# Shaping an antibody Fv against a Bacillaceae receiver domain protein

The starting design is an antibody Fv of 234 residues, made of a heavy and a light variable domain, and it has no settled position on its target. That target is a cyclic-phosphate processing Receiver domain-containing protein from Bacillaceae, possibly just one domain of it. All structures and outcomes here are computational predictions, and none has been checked by experiment.

Target sequence: MDKINVFLDDYRTCPVDYFLVETIDDCLLMMKDNEINQLSLDHDLENKYRNGFMLVEMMVAKQLFAESITIHSANVGAGKAMYKYLKSAQDEWKMPLNIIIKLRPLPLR

Starting design: VH: EVQLVESGGGLVQPGRSLRLSCTASGFTFSDYLMDWVRQAPGKGLEWVAEIQKKIKNYHTEYAESVKGRFTISRDDSKSIVYLQMNSLRTEDTALYYCTRAVVEFKRGVLSYYMDVWGKGTTVTVSS VL: DIQMTQSPSSVSASVGDRVTITCRASQSIGSWLNWYQQKPGKAPKLLIYKASTLQSGVPSRFSGSGSGTDFTLTISSLQPEDFASYFCQQLSSFTSTFGGGTKVEME

Modelled complex:
Amino acid sequence: MDKINVFLDDYRTCPVDYFLVETIDDCLLMMKDNEINQLSLDHDLENKYRNGFMLVEMMVAKQLFAESITIHSANVGAGKAMYKYLKSAQDEWKMPLNIIIKLRPLPLR
Amino acid sequence: EVQLVESGGGLVQPGRSLRLSCTASGFTFSDYLMDWVRQAPGKGLEWVAEIQKKIKNYHTEYAESVKGRFTISRDDSKSIVYLQMNSLRTEDTALYYCTRAVVEFKRGVLSYYMDVWGKGTTVTVSS
Amino acid sequence: DIQMTQSPSSVSASVGDRVTITCRASQSIGSWLNWYQQKPGKAPKLLIYKASTLQSGVPSRFSGSGSGTDFTLTISSLQPEDFASYFCQQLSSFTSTFGGGTKVEME
């Protein structure tokens, strides 16, 4: 039973042992049929409307999660908004409490 | 031999209910998503509903035209997917196909498609 | 809620003709578009997925192209068994919409 690690980013080099997805739609499809261990999310993608915040909204709405979710966006305000959204979802019983959520900004270069 | 066989169609009055069944054989049923797609007489295809695998807690999705009235479910032990259709309307008249949906990730490529279709079962909603 | 506009609604063609069918999405769907063939009285059959990938067993005269909002199915040299209806399908993570279909019929 192999879980996978997924890195959502359309700019940065993907870390070792992660599968790269460059859009939130590809990320959601990867999550639809795979069990995810580590999920690392950017906010700012080429499509400014289909961004990381929309992704976390859809993840909660569709009950798609990972064991650990890291928000790696260098956009501090957007990253905090994604983090707060997921934490609020846990507080409201819309998301399992055992999922680890981290805010770990990565530089763009 | 991979096969999907729909049943349970018929003639019903508006406002009534009907339950469709689809029996799968020739593949590991529990490993696949299952969908219903309908086709009104002389018309195109309309996606109706999808149900996920057990590892995704059998999550369901519905077309807006049927949401709240139709319920998709599955019994993995019997290899059957169901469509419970309540509050039927004349616009629900169609040939209803059961289909197997695949989501796969191979060599860095994600794909999502419906590769196996049954022959369909006809539902007619008429006064 | 993504609308798929498929054109033409029908085309008259002869064996050997090149046939082109298009689908346009109301918003970008990346490459998440499939093509199906449906012969009269039969269930649909998958031809192409992910815009351009040919399903196993489908003849190479079929090809798909496009990304974003505009997509094309091409039959390079029409064969007698290709007279049928063709449907595009967008698949998002959670919803699906078919185009209205294109009937390819003998001239």

Residues are numbered sequentially along each chain, without an antibody numbering scheme. Each variant is made from the current lead, the best design so far, and compared with it.

## Heavy L33Y

Heavy L33Y is expected to weaken binding. The change replaces a branched aliphatic side chain in CDR-H1 with a larger phenolic ring. Neither version of the antibody can be placed reliably on the target, so no contact explains the loss. Heavy Leu33 stays.

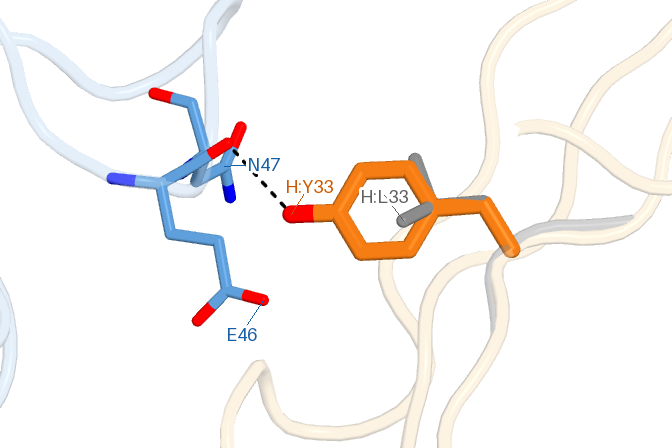
Heavy L33Y near target Glu46 and Asn47, with the earlier binder laid onto the variant's pose, the old side chain gray, the new one orange and target residues blue. These views use one predicted model apiece and draw its polar contacts as dashes; only those that persist from model to model count as bonds in the text.

## Light F94K

Light F94K lowers predicted affinity for the target. An aromatic ring in CDR-L3 gives way to a flexible, positively charged side chain. Losing hydrophobic surface could be the cost, but the docking is too uncertain to say. The starting design remains the current lead.

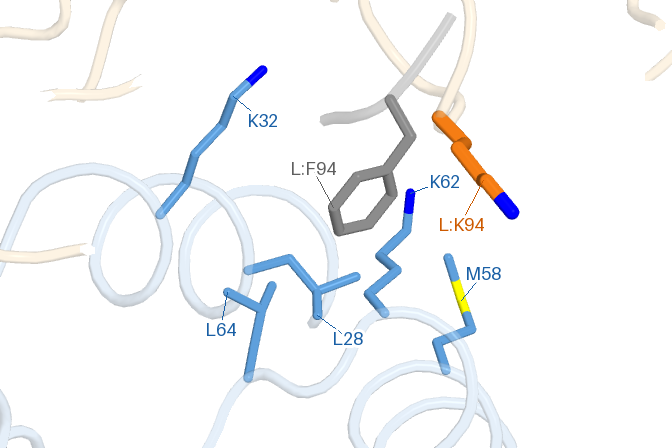
Light F94K with target Leu28, Lys32, Met58, Lys62 and Leu64.

## Heavy K53A and light S93R

Following heavy K53A and light S93R, modelled binding is reduced. CDR-H2 loses a positive charge, while CDR-L3 gains a bulky one in place of a small serine. With the orientation still unresolved, the loss cannot be traced to a contact or to either change. Both are dropped.

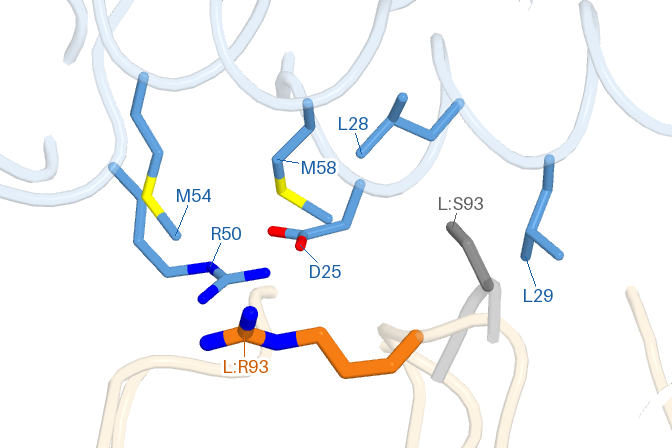
Light S93R with target Asp25, Leu28, Leu29, Arg50, Met54 and Met58.

## Heavy F105I and light F94N

The predicted outcome of heavy F105I with light F94N is a less stable complex. Each change removes a phenyl ring, leaving an aliphatic side chain in CDR-H3 and a small polar amide in CDR-L3. One or both rings may matter, though there are no dependable contacts to show how. Both phenylalanines stay.

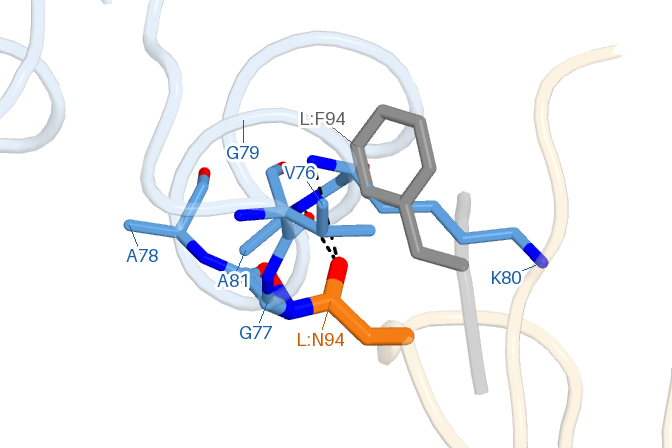
Light F94N near target Val76 through Ala81, with the earlier binder laid onto the variant's pose.

## Heavy V103I

The computed effect of heavy V103I on target engagement is a large improvement. With valine at this CDR-H3 position the antibody has no defined seat, whereas isoleucine rests against Leu29, Lys32 and Asp33 on a target helix.

This is a single change, so the gain belongs to one added methylene group. The longer side chain probably fills the space between target Leu29 and the aliphatic stem of target Lys32 more fully, while keeping valine's beta-branched shape. This variant becomes the current lead.

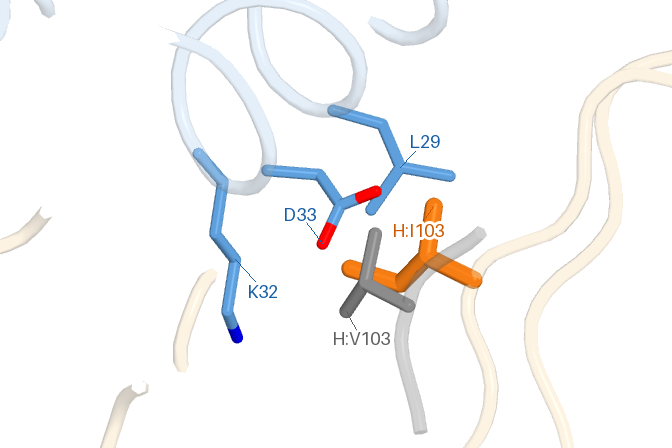
Heavy V103I with target Leu29, Lys32 and Asp33.

## Heavy E50D and light Q27H

Heavy E50D with light Q27H is expected to weaken binding. Heavy Glu50 in CDR-H2 forms a salt bridge with target Lys32, and aspartate keeps it. Light Gln27 in CDR-L1 only grazes target Arg50, and histidine finds no consistent partner.

Elsewhere, heavy Leu33 gains contact with target Lys32, but heavy Gln52 and Tyr112 lose their hydrogen bonds to that residue, and heavy Lys56 no longer lies against target Asn34. The shorter acid may hold the salt bridge at the expense of the surrounding geometry, although its effect is not isolated. Neither change is kept.

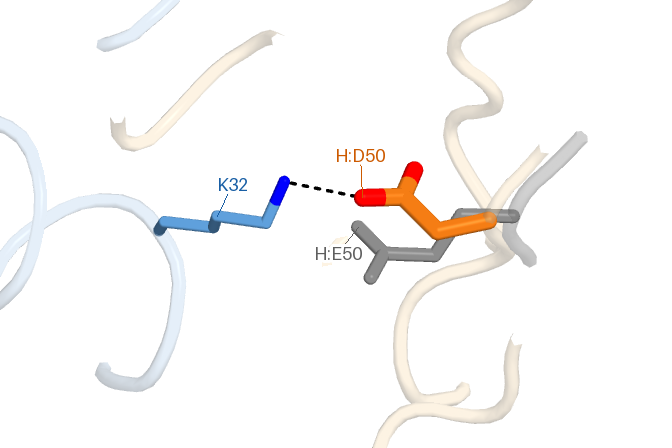
Heavy E50D with target Lys32.

## Heavy I55D and light S28G

Heavy I55D with light S28G sharply lowers predicted affinity. In the current lead, heavy Ile55 in CDR-H2 leans on target Met1, and light Ser28 in CDR-L1 just brushes target Asn47. The variant loses its defined placement altogether.

A new carboxylate near target Asp33 and Glu35 could be repelled, and glycine could loosen CDR-L1. Either might contribute, and both are discarded.

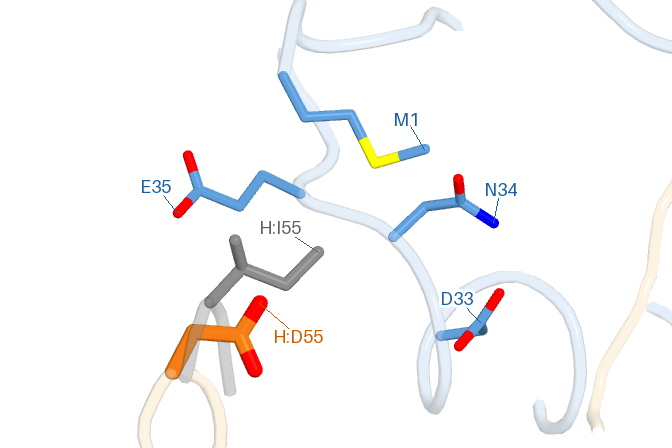
Heavy I55D with target Met1, Asp33, Asn34 and Glu35.

## Heavy K56Q and heavy I103Q

Following heavy K56Q and I103Q, modelled binding is greatly reduced. Heavy Lys56 in CDR-H2 ordinarily hydrogen-bonds to the backbone of target Met31 and Asn34, while heavy Ile103 covers target Leu29, Lys32 and Asp33. With two glutamines, the antibody no longer docks convincingly.

Lysine plausibly suits the exposed carbonyls at the end of the target helix, and an amide is probably a poor substitute for isoleucine's hydrocarbon. The two effects cannot be separated, and the current lead stands.

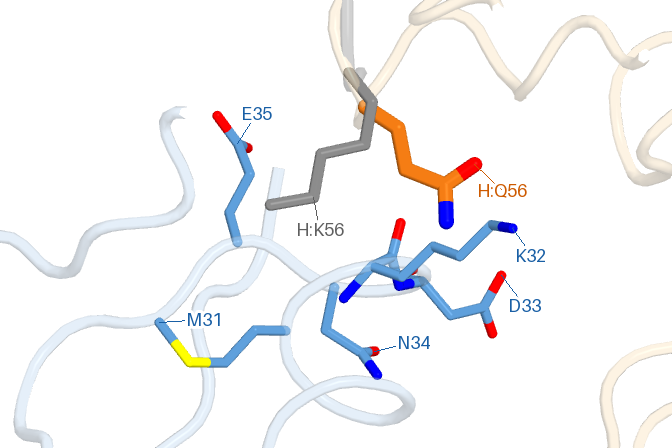
Heavy K56Q with target Met31 through Glu35, the variant laid onto the earlier design's pose.

## Heavy E50S and heavy I103H

The predicted outcome of heavy E50S with I103H is a strongly destabilized complex. Serine cannot reproduce the salt bridge from heavy Glu50 to target Lys32, and histidine puts a flat, polar ring where isoleucine meets the helix. No reliable arrangement remains. Both changes disturb partners of target Lys32, which may explain the size of the loss. Neither is carried forward.

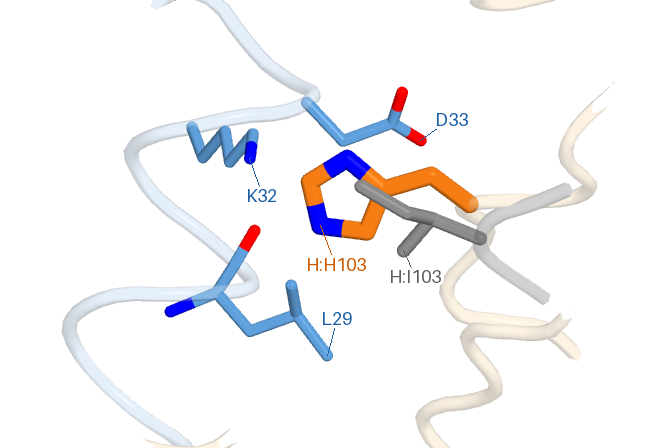
Heavy I103H with target Leu29, Lys32 and Asp33, the variant laid onto the earlier design's pose.

## Heavy Q52L and heavy F105Y

With heavy Q52L and F105Y, computed target engagement improves over the current lead. In CDR-H2, leucine gives up glutamine's hydrogen bond to the backbone of target Lys32 but still lies against that residue. In CDR-H3, tyrosine keeps the ring's contacts with target Phe19 and Met30 and adds a hydrogen bond to the backbone of target Leu20, in a strand.

Heavy Lys53 and Ile55 also settle against target Asp33 and Asn34, respectively. The gain could come from the new hydroxyl, a snugger CDR-H2 or both. The two changes pass together into the current lead.

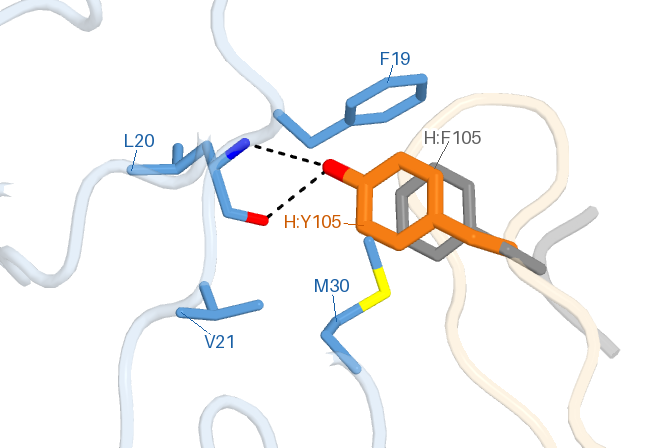
Heavy F105Y with target Phe19, Leu20, Val21 and Met30.

## Heavy Y105A and light F94I

Heavy Y105A with light F94I is expected to weaken binding severely. Alanine still touches target Phe19 and Met30 but loses the hydrogen bond to Leu20. Light Phe94 spans target Leu28, Lys32, Met58, Lys62 and Leu64, whereas isoleucine reaches only Met58 and Lys62.

Light Ser93 also loses its hydrogen bonds to target Asp25 and Lys32, and extra contact between light Trp32 and target Asp26 does not compensate. These largely hydrophobic patches seem to favor broad rings, though each ring's share is unknown. Both rings stay.

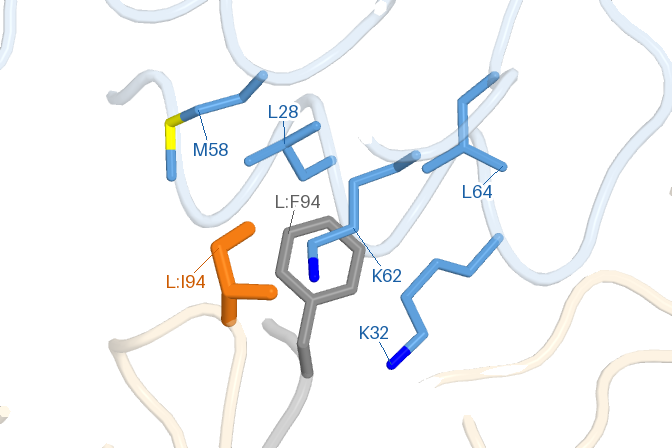
Light F94I with target Leu28, Lys32, Met58, Lys62 and Leu64.

## Light W32Y and light S93A

Light W32Y with S93A raises predicted affinity. In CDR-L1, tyrosine preserves tryptophan's hydrogen bond to target Asp26 and its contact with Leu29, and also presses against Asp26. Alanine gives up serine's hydrogen bond to the backbone of target Asp25, but still touches target Leu28 and bonds to Lys32 through its own backbone.

Heavy Leu110 loses contact with target Leu29, as does light Phe94 with target Lys32. The contacts therefore do not readily explain the gain, though the smaller side chains may fit with less strain. This variant becomes the current lead.

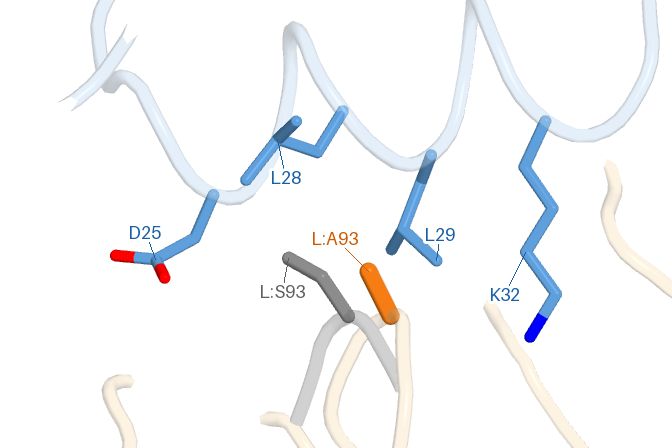
Light S93A with target Asp25, Leu28, Leu29 and Lys32.

## Heavy L52Q and light Y32W

Following heavy L52Q and light Y32W, both returns to starting residues, modelled binding is reduced. Glutamine regains its hydrogen bond to the backbone of target Lys32, and tryptophan makes the same contacts as tyrosine. Heavy Leu110 and light Ala93 pick up target Leu29.

However, heavy Lys53 and Ile55 lose the close fit against target Asp33 and Asn34 that appeared alongside heavy Leu52. This suggests that leucine helps seat CDR-H2, although the light chain change could also account for the loss. The current lead is retained.

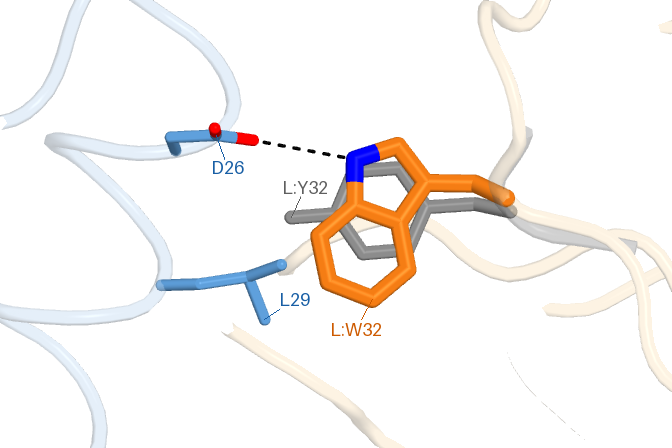
Light Y32W with target Asp26 and Leu29.

## Heavy E50N and heavy I103H

The predicted outcome of heavy E50N with I103H is a far less stable complex. Neutral asparagine makes only glancing contact with target Lys32, where glutamate forms a salt bridge. Histidine keeps contact with target Asp33 but loses Leu29 and Lys32. Charge pairing and hydrophobic fit probably both suffer, but histidine is never tested alone, so the blame cannot be divided. Neither change is kept.

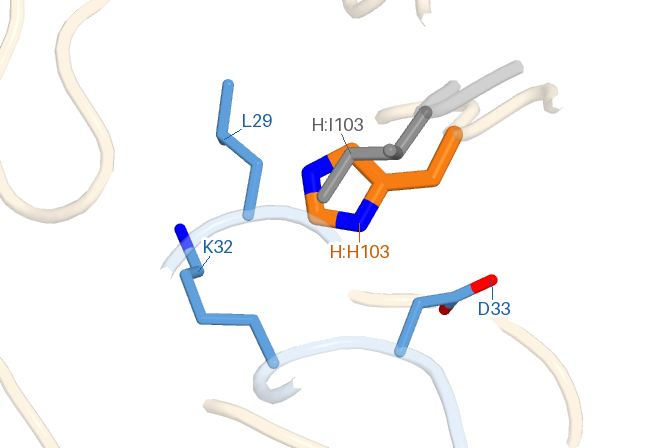
Heavy I103H with target Leu29, Lys32 and Asp33.

## The final design

The best design carries heavy Q52L, V103I and F105Y with light W32Y and S93A. It is predicted to bind far better than the start, and its interface is modelled with confidence.

Final design: VH: EVQLVESGGGLVQPGRSLRLSCTASGFTFSDYLMDWVRQAPGKGLEWVAEILKKIKNYHTEYAESVKGRFTISRDDSKSIVYLQMNSLRTEDTALYYCTRAVIEYKRGVLSYYMDVWGKGTTVTVSS VL: DIQMTQSPSSVSASVGDRVTITCRASQSIGSYLNWYQQKPGKAPKLLIYKASTLQSGVPSRFSGSGSGTDFTLTISSLQPEDFASYFCQQLSAFTSTFGGGTKVEME

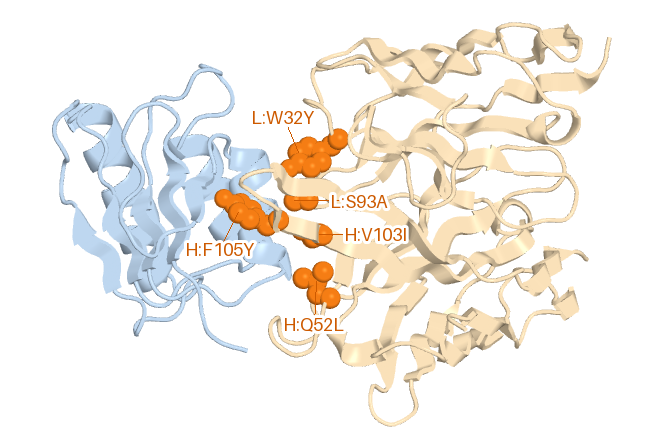
The whole final complex, with the target pale blue, the binder pale orange and side chains that differ from the start as orange spheres.

## What this target wants from a binder

The predictions favor a binder that surrounds target Lys32 and covers its helix. Heavy Glu50 supplies the countercharge, heavy Tyr112 and the backbone of light Ala93 supply hydrogen bonds, and heavy Leu52 and Ile103 provide aliphatic contact. Isoleucine at heavy 103 has the clearest support, since its gain comes from a single change.

Aromatic rings are favored around this core. Heavy Tyr105 covers target Phe19 and Met30 and bonds to the Leu20 backbone, light Tyr32 meets target Asp26 and Leu29, and light Phe94 spreads over target Leu28, Met58, Lys62 and Leu64. At the helix end, heavy Lys53 pairs with target Asp33, heavy Lys56 bonds to the target backbone, and heavy Ile55 lies against target Asn34 and Glu35. Heavy Glu61, in the framework, adds a salt bridge to target Lys62 that no variant probes.

The predictions disfavor tyrosine at heavy 33 and lysine at light 94. On the less direct evidence of paired changes, they also argue against shortening or neutralizing heavy Glu50, putting polar residues at heavy 103, making CDR-H2 more acidic, and removing the rings at heavy 105 and light 94.